# An antibody Fv against a Bacteroidales head-tail adaptor protein

The target was a head-tail adaptor protein from Bacteroidales, or possibly one domain of it. The site combined several strands with an adjoining loop. Everything said here about binding, structures and outcomes alike, came from computational prediction rather than measurement.

Target sequence: MRAGLLREILVFEELQSVTSPSGAVKKEYAKVYTCKGYKKKLSPIRDANGINAMEEFTGNTLVFQMRYHPVINEKQRVLYQGYYYSISLLDRQISDNTYLVTLLKINT

Starting antibody: VH: QVQLVQSGAEVKKPGASVKVSCKAFGYTSTKSFSHWVRQAPGQGLEWVGWIYLKNGDTRYAQKFQGRVTMTRDTSISTAYMELSRLRSDDTAVYYCARSSLRRYYLFDSWGQGTMVTVSS VL: DIQMTQSPSSVSASVGDRVTIACQASQYVETDVNWYQQRPGKAPQLLIYANNKLQSGVPSRFSGSGSGTDFTLTINSLQPEDFATYYCQQYHGDTVTFGGGTKLEIK

Predicted starting complex, target first:
Amino acid sequence: MRAGLLREILVFEELQSVTSPSGAVKKEYAKVYTCKGYKKKLSPIRDANGINAMEEFTGNTLVFQMRYHPVINEKQRVLYQGYYYSISLLDRQISDNTYLVTLLKINT
Amino acid sequence: QVQLVQSGAEVKKPGASVKVSCKAFGYTSTKSFSHWVRQAPGQGLEWVGWIYLKNGDTRYAQKFQGRVTMTRDTSISTAYMELSRLRSDDTAVYYCARSSLRRYYLFDSWGQGTMVTVSS
Amino acid sequence: DIQMTQSPSSVSASVGDRVTIACQASQYVETDVNWYQQRPGKAPQLLIYANNKLQSGVPSRFSGSGSGTDFTLTINSLQPEDFATYYCQQYHGDTVTFGGGTKLEIK
Repeated sequence: MRAGLLREILVFEELQSVTSPSGAVKKEYAKVYTCKGYKKKLSPIRDANGINAMEEFTGNTLVFQMRYHPVINEKQRVLYQGYYYSISLLDRQISDNTYLVTLLKINT
Repeated sequence: QVQLVQSGAEVKKPGASVKVSCKAFGYTSTKSFSHWVRQAPGQGLEWVGWIYLKNGDTRYAQKFQGRVTMTRDTSISTAYMELSRLRSDDTAVYYCARSSLRRYYLFDSWGQGTMVTVSS
Repeated sequence: DIQMTQSPSSVSASVGDRVTIACQASQYVETDVNWYQQRPGKAPQLLIYANNKLQSGVPSRFSGSGSGTDFTLTINSLQPEDFATYYCQQYHGDTVTFGGGTKLEIK
């Protein structure tokens, strides 16, 4: 993976419990990691089975490649270009120590 | 509280290798990073890299890629940094530092430093 | 790589003075900046994290501010124990770099 391709900014957020001075607990998202990623194109239309079905299932699906970091996990949400996404797949590529991350847009 | 104690000062010749240890005392978690940061005499701080203690994954600053190896032994709460093919400009104090998984570059615990002198 | 340019490289000040130290990133780093204090012969210690949040035990005379590329550490009412070297550190994305340091000396 070429470093010059990592130009997209991804912000990873995680729910955290916050205790008020009165002892009340609520959950808020907080930033836990920011990285650069490479936005991948979706599979070519020539795939024999399920090309349109895959995109139909997911709607606003984005795929990024980024460097591995152990702080990233599937329970986090991602802020990208002003929109929030859930992580549907977090796939570690051992050969080059990267993540291939599939994002689904939240509340489109 | 965690306390980090590093191995003693080292004097090396150019071309040699050095291995510095950093042992943790007190409450520790393997979901944490051991960082190494160096400081040449009279100079600023330079990040060398990290090792994630749970699984041994590493990341090195580009300047050190190919010359540094970080390892750990969780059974004795110890992290190691080895720097090879030493040069005179590697003369520095080498600090270990810790960060938690969720605050991965917030260095809130530091070792006392290990002076490494490289001279011919 | 994101470079952090610290200024001034040194400053002389008296007890009670207000001192500001600047740090400029070569690229946008949002608020991903920490500040460290290093006393002579000692390891650095964390003062401020995430731009403007005080580490536990740090006196309120220290404050951080800024965003994007321009960041400032302010020390109000300088105390004798504050004469040290100060470093900024960015952690935007997966990289870490330190500023060159600012040595705060007694006038």

Numbering is sequential along each chain. Antibody residues are marked heavy or light, and all others belong to the target. Initially, the heavy chain covered the loop around H69 and P70, while the light chain met strand residues including K31, T34 and K36. Each design was made from, and compared with, the parent sequence, meaning the best one so far.

## Heavy CDR2 and target Y68

The heavy R59I variant was predicted to bind better and became the parent sequence. Arginine had hydrogen-bonded to the backbone of Y68, whereas isoleucine only grazed N97. Elsewhere, light Y28 gained packing against I9 and a backbone hydrogen bond to K36, and light E30 gained a hydrogen bond to T34. The benefit may therefore have come from a shift in how the whole Fv sat.

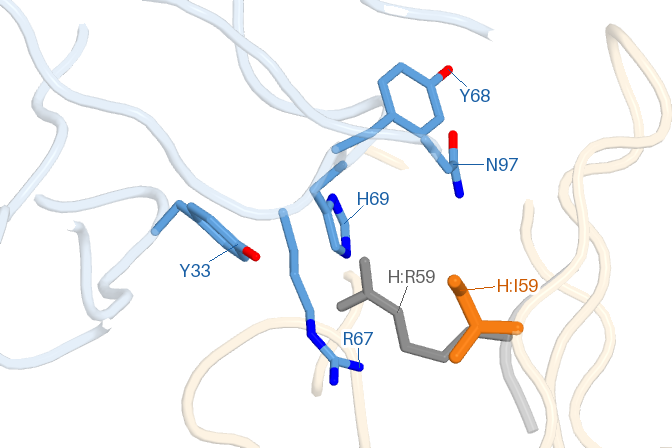
Heavy R59I, with the old side chain gray, the new one orange, and target residues including Y68 and N97 blue. The close-ups each come from a single predicted structure, whose polar contacts are dashed; the text follows the consensus of the predictions, so the two can differ.

## Light CDR1 and the target strands

For light Y28D, the predicted strength of binding shrank. Aspartate kept the backbone hydrogen bond to K36 but gave up the packing on I9, and light E30 lost its bonds to K31 and T34. A small, charged group was probably a poor neighbour for hydrophobic I9.

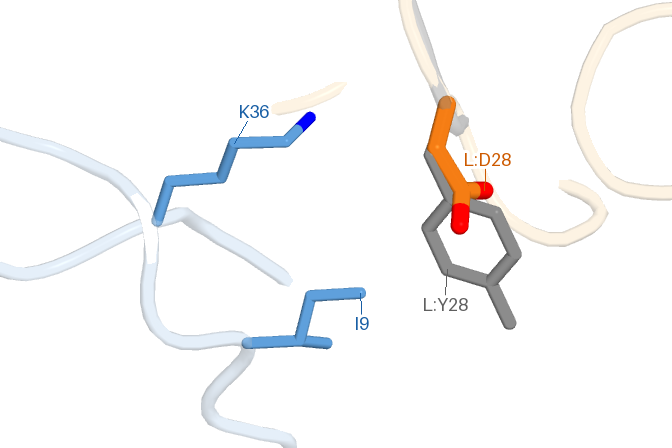
Light Y28D beside target I9 and K36.

Computed affinity for light D32E was severely compromised. Aspartate had formed a salt bridge with K31, but the glutamate design could not be placed reliably on the target. Since the charge was unchanged, the extra length may have been responsible.

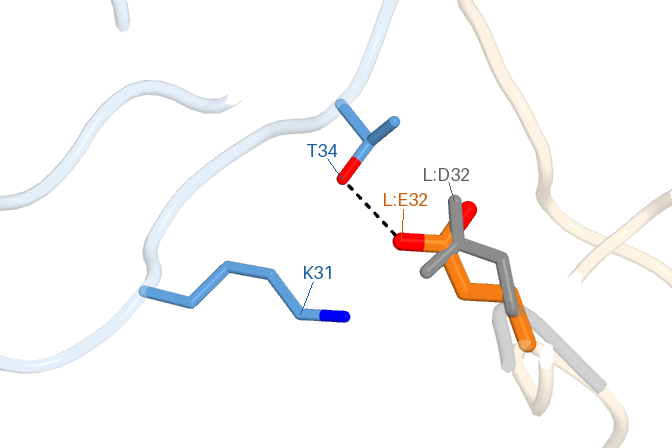
Light D32E with target K31 and T34.

## Heavy CDR1 and the target loop

The modelled effect of heavy F33W on binding was strongly negative. Phenylalanine had rested against H69 and P70, and tryptophan gave no dependable arrangement of the complex. Its larger ring may have been difficult to accommodate.

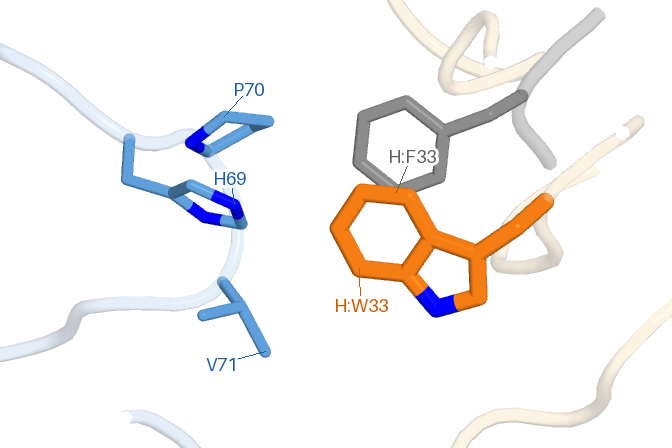
Heavy F33W near target H69, P70 and V71.

## The light chain along target K31 to K36

Light E30D with light H92F had a clear takeaway: predicted binding improved greatly. Both substitutions entered the parent sequence. The shorter acid kept the K31 salt bridge and exchanged a hydrogen bond to T34 for packing. In CDR3, phenylalanine lost histidine's hydrogen bond to K36 but lay against C35 as well as T34 and K36. Broader nonpolar contact with the strand could have helped, although neither substitution could be credited alone.

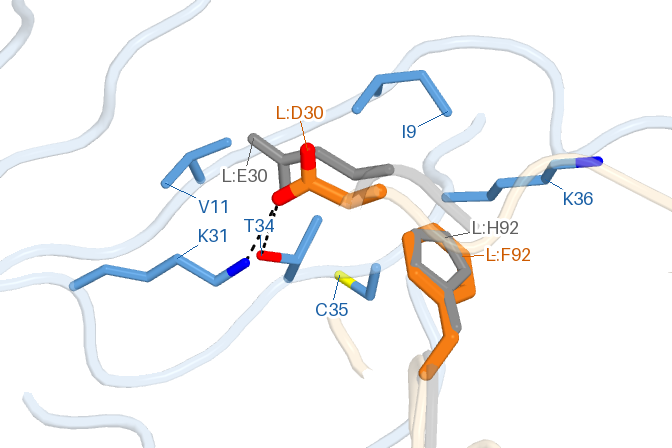
Light E30D and H92F with target residues including K31, T34, C35 and K36.

I read light D30N with light T31Q as a loss for predicted binding. Asparagine stayed against T34 and hydrogen-bonded to it, but the K31 salt bridge disappeared. Glutamine lost threonine's hydrogen bond to K31 and found no lasting partner. Withdrawing both groups from that lysine plausibly explained the cost.

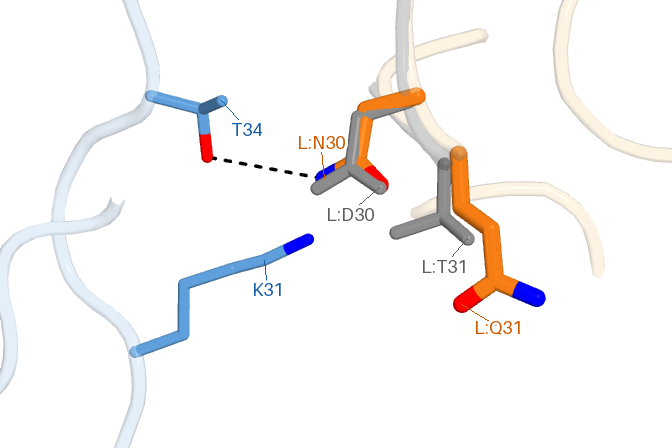
Light D30N and T31Q beside target K31 and T34.

## Heavy CDR3 between strand and loop

The heavy Y104W variant was predicted to bind about as well, and the parent sequence stayed unchanged. Tryptophan covered Y33, H69 and V71 just as tyrosine had, suggesting that either aromatic ring suited this surface.

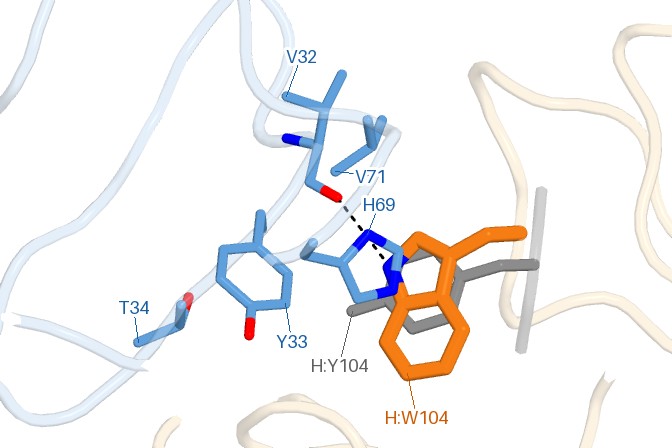
Heavy Y104W among target Y33, H69 and V71.

For heavy Y104I, the expected strength of binding shrank sharply. Where tyrosine had spanned Y33, H69 and V71, isoleucine yielded no trustworthy model of the complex. Hydrophobicity alone seemed insufficient, perhaps because a short, branched side chain lacks a ring's reach and flat face.

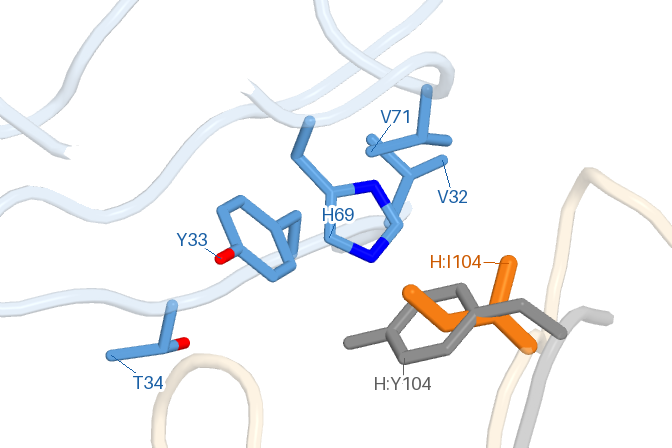
Heavy Y104I among target Y33, H69 and V71.

## Around target K31 and the H69 loop

Predicted affinity for light D30S was essentially unaltered, and aspartate was retained. Serine replaced the K31 salt bridge with a hydrogen bond and no longer leaned on T34. A polar link to the lysine apparently sufficed here, even without a charge.

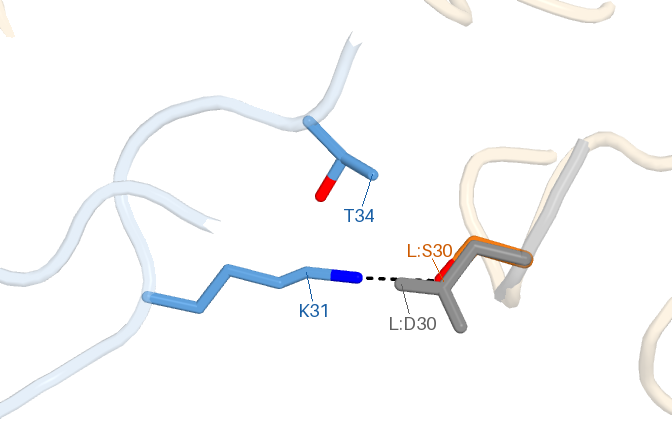
Light D30S with target K31 and T34.

The computed effect of heavy F33G with light D32E on binding was strongly negative. Glutamate kept the K31 salt bridge and also touched T34, but glycine abandoned H69 and P70. Heavy W50 spread onto H69 and V71, and heavy D57 onto P70, while heavy L101 left P70 and V71 and heavy Y104 left Y33. Removing the ring may have disorganised the packing, but light D32E had been damaging alone in an earlier parent sequence, so the blame could not be divided.

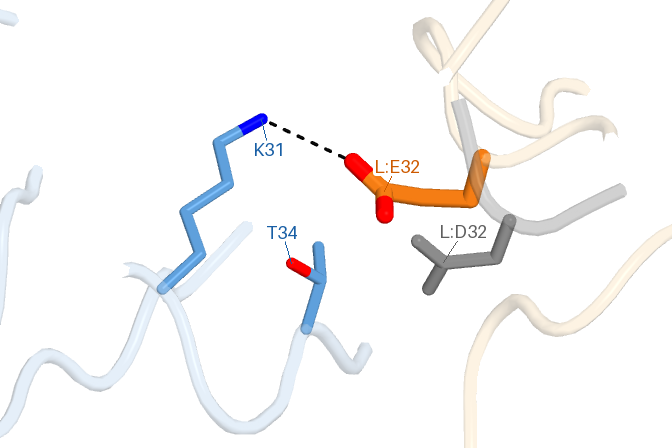
Light D32E beside target K31 and T34.

## The heavy chain across the site

For heavy R103L with heavy Y104W, the takeaway was that predicted binding held steady, and neither was kept. Neither arginine nor leucine at heavy 103 engaged the target consistently, and tryptophan preserved the packing on Y33, H69 and V71.

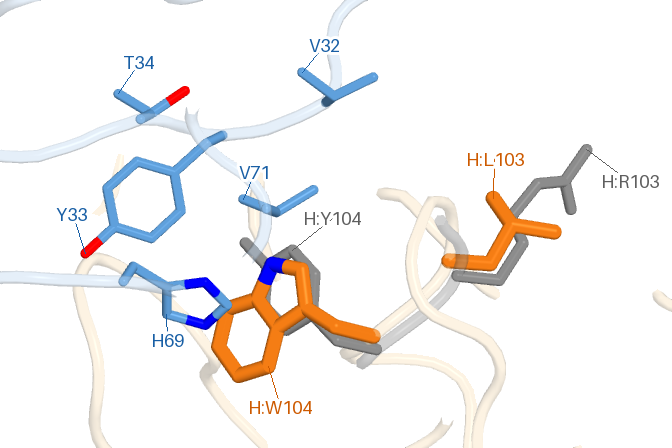
Heavy R103L and Y104W with target Y33, H69 and V71.

As I see it, heavy F33W, now in the parent sequence carrying light D30 and F92, was a loss for modelled binding, though milder than before. Tryptophan reached V71 in addition to H69 and P70, but heavy L101 lost its hold on P70 and V71. The larger ring seemed to gain contact at a neighbour's expense.

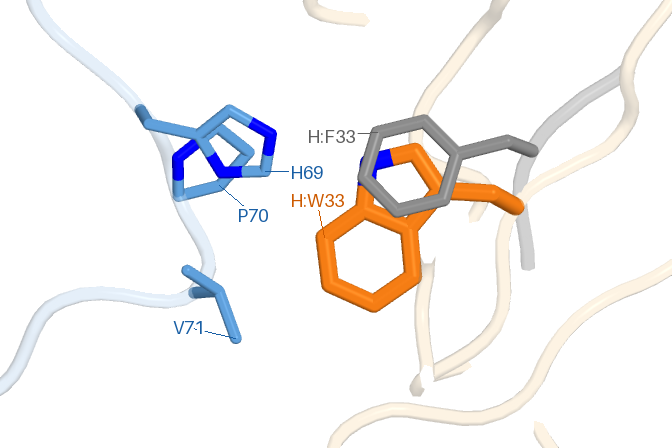
Heavy F33W beside target H69, P70 and V71.

The heavy D57G variant was predicted to bind far worse. This CDR2 aspartate had packed against Y68, hydrogen-bonded to it and formed a salt bridge with R92. With glycine, no convincing placement emerged, probably because it had no side chain to do those jobs.

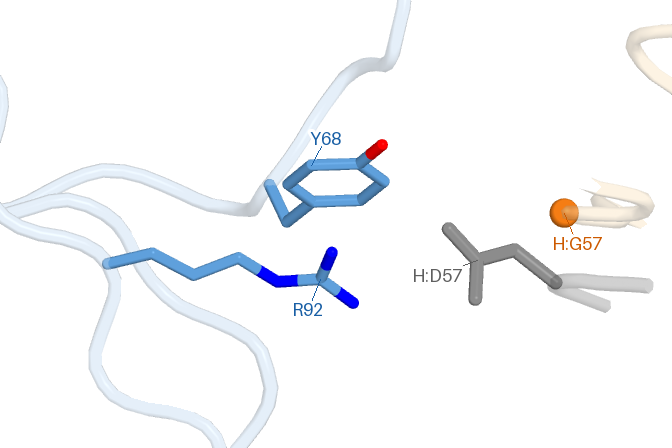
Heavy D57G with target Y68 and R92.

## Near target I9, R67 and K31

For heavy I59L with light Y28L, the predicted strength of binding persisted, and the parent sequence stood. Heavy I59 had brushed R67 and N97, while leucine brushed only R67. Light L28 made fainter contact with I9 than tyrosine had, and heavy R102 gained packing against E14. An aromatic ring thus appeared dispensable at light 28, at least in this pairing.

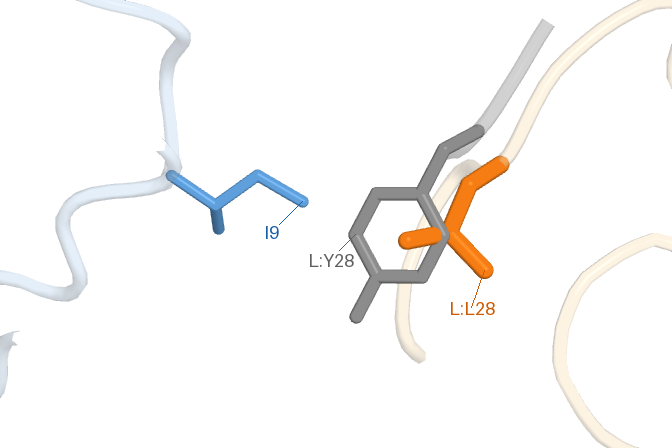
Light Y28L beside target I9.

Modelled affinity for light T31P was compromised. Threonine's hydrogen bond to K31 gave way to a glancing contact, light D30 lost its K31 salt bridge, and light Q27 lost its hydrogen bond to K36. Proline lacks a hydroxyl and restricts the backbone, so it may have disturbed the surrounding CDR1 loop.

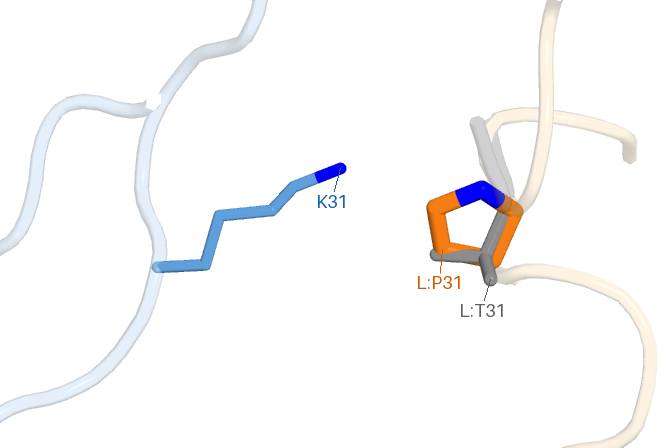
Light T31P beside target K31.

## Aromatic contacts at target Y33 and P70

The predicted effect of heavy Y104W with light N51A on binding was neutral, and neither was carried forward. Tryptophan kept tyrosine's packing and added a hydrogen bond to the backbone of V32, while light D32 gained one to T34. Light 51, in CDR2, had no regular contact before or after. The contacts did not explain why the added bonds brought no benefit.

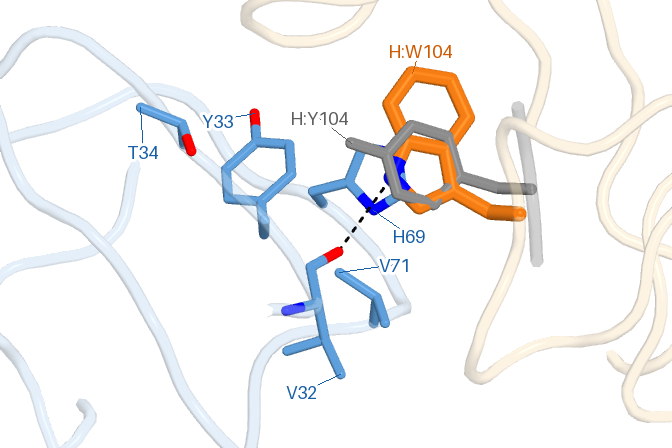
Heavy Y104W with target V32, Y33, H69 and V71.

With heavy Y52L and light Y28V, computed binding held steady, and the parent sequence was retained. Leucine sat against P70 as tyrosine had, while valine only skimmed I9, where tyrosine had packed. Smaller hydrophobic side chains seemed adequate at both positions.

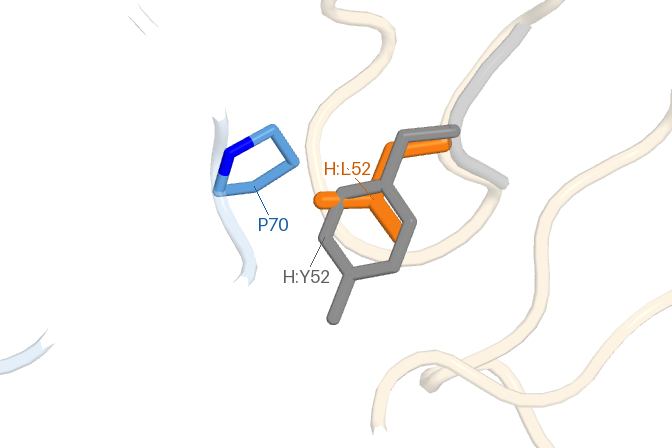
Heavy Y52L beside target P70.

## The whole interface

The best design carried heavy R59I, light E30D and light H92F. It was predicted to bind far better than the start, with moderate confidence in its modelled interface.

Final antibody: VH: QVQLVQSGAEVKKPGASVKVSCKAFGYTSTKSFSHWVRQAPGQGLEWVGWIYLKNGDTIYAQKFQGRVTMTRDTSISTAYMELSRLRSDDTAVYYCARSSLRRYYLFDSWGQGTMVTVSS VL: DIQMTQSPSSVSASVGDRVTIACQASQYVDTDVNWYQQRPGKAPQLLIYANNKLQSGVPSRFSGSGSGTDFTLTINSLQPEDFATYYCQQYFGDTVTFGGGTKLEIK

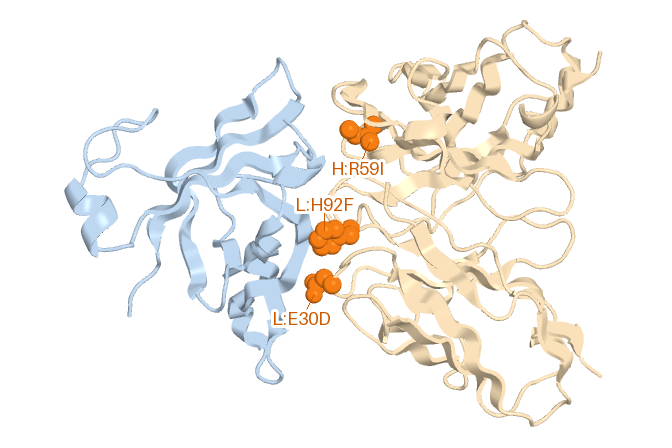
The final complex, with the target pale blue, the antibody pale orange, and the side chains that differ from the start as orange spheres.

Around the target loop, the predictions favoured phenylalanine at heavy 33 against H69 and P70, an aromatic ring at heavy 104 across Y33, H69 and V71, and aspartate at heavy 57 for Y68 and R92. Heavy W50, heavy L101 and tyrosine or leucine at heavy 52 completed the packing around P70. At heavy 59, an aliphatic side chain was preferred to arginine.

Along the strands, they favoured short polar partners for K31: aspartate or serine at light 30, threonine at light 31 and aspartate at light 32. A hydrophobic residue suited light 28, and phenylalanine at light 92, introduced together with light D30, covered T34 to K36. The salt bridges from heavy R102 to E14 and light D94 to R67 were present but never varied.

The predictions argued against tryptophan at heavy 33, glycine at heavy 57, isoleucine at heavy 104, aspartate at light 28, proline at light 31 and glutamate at light 32. They also disfavoured paired substitutions that removed the heavy 33 side chain or stripped K31 of polar partners.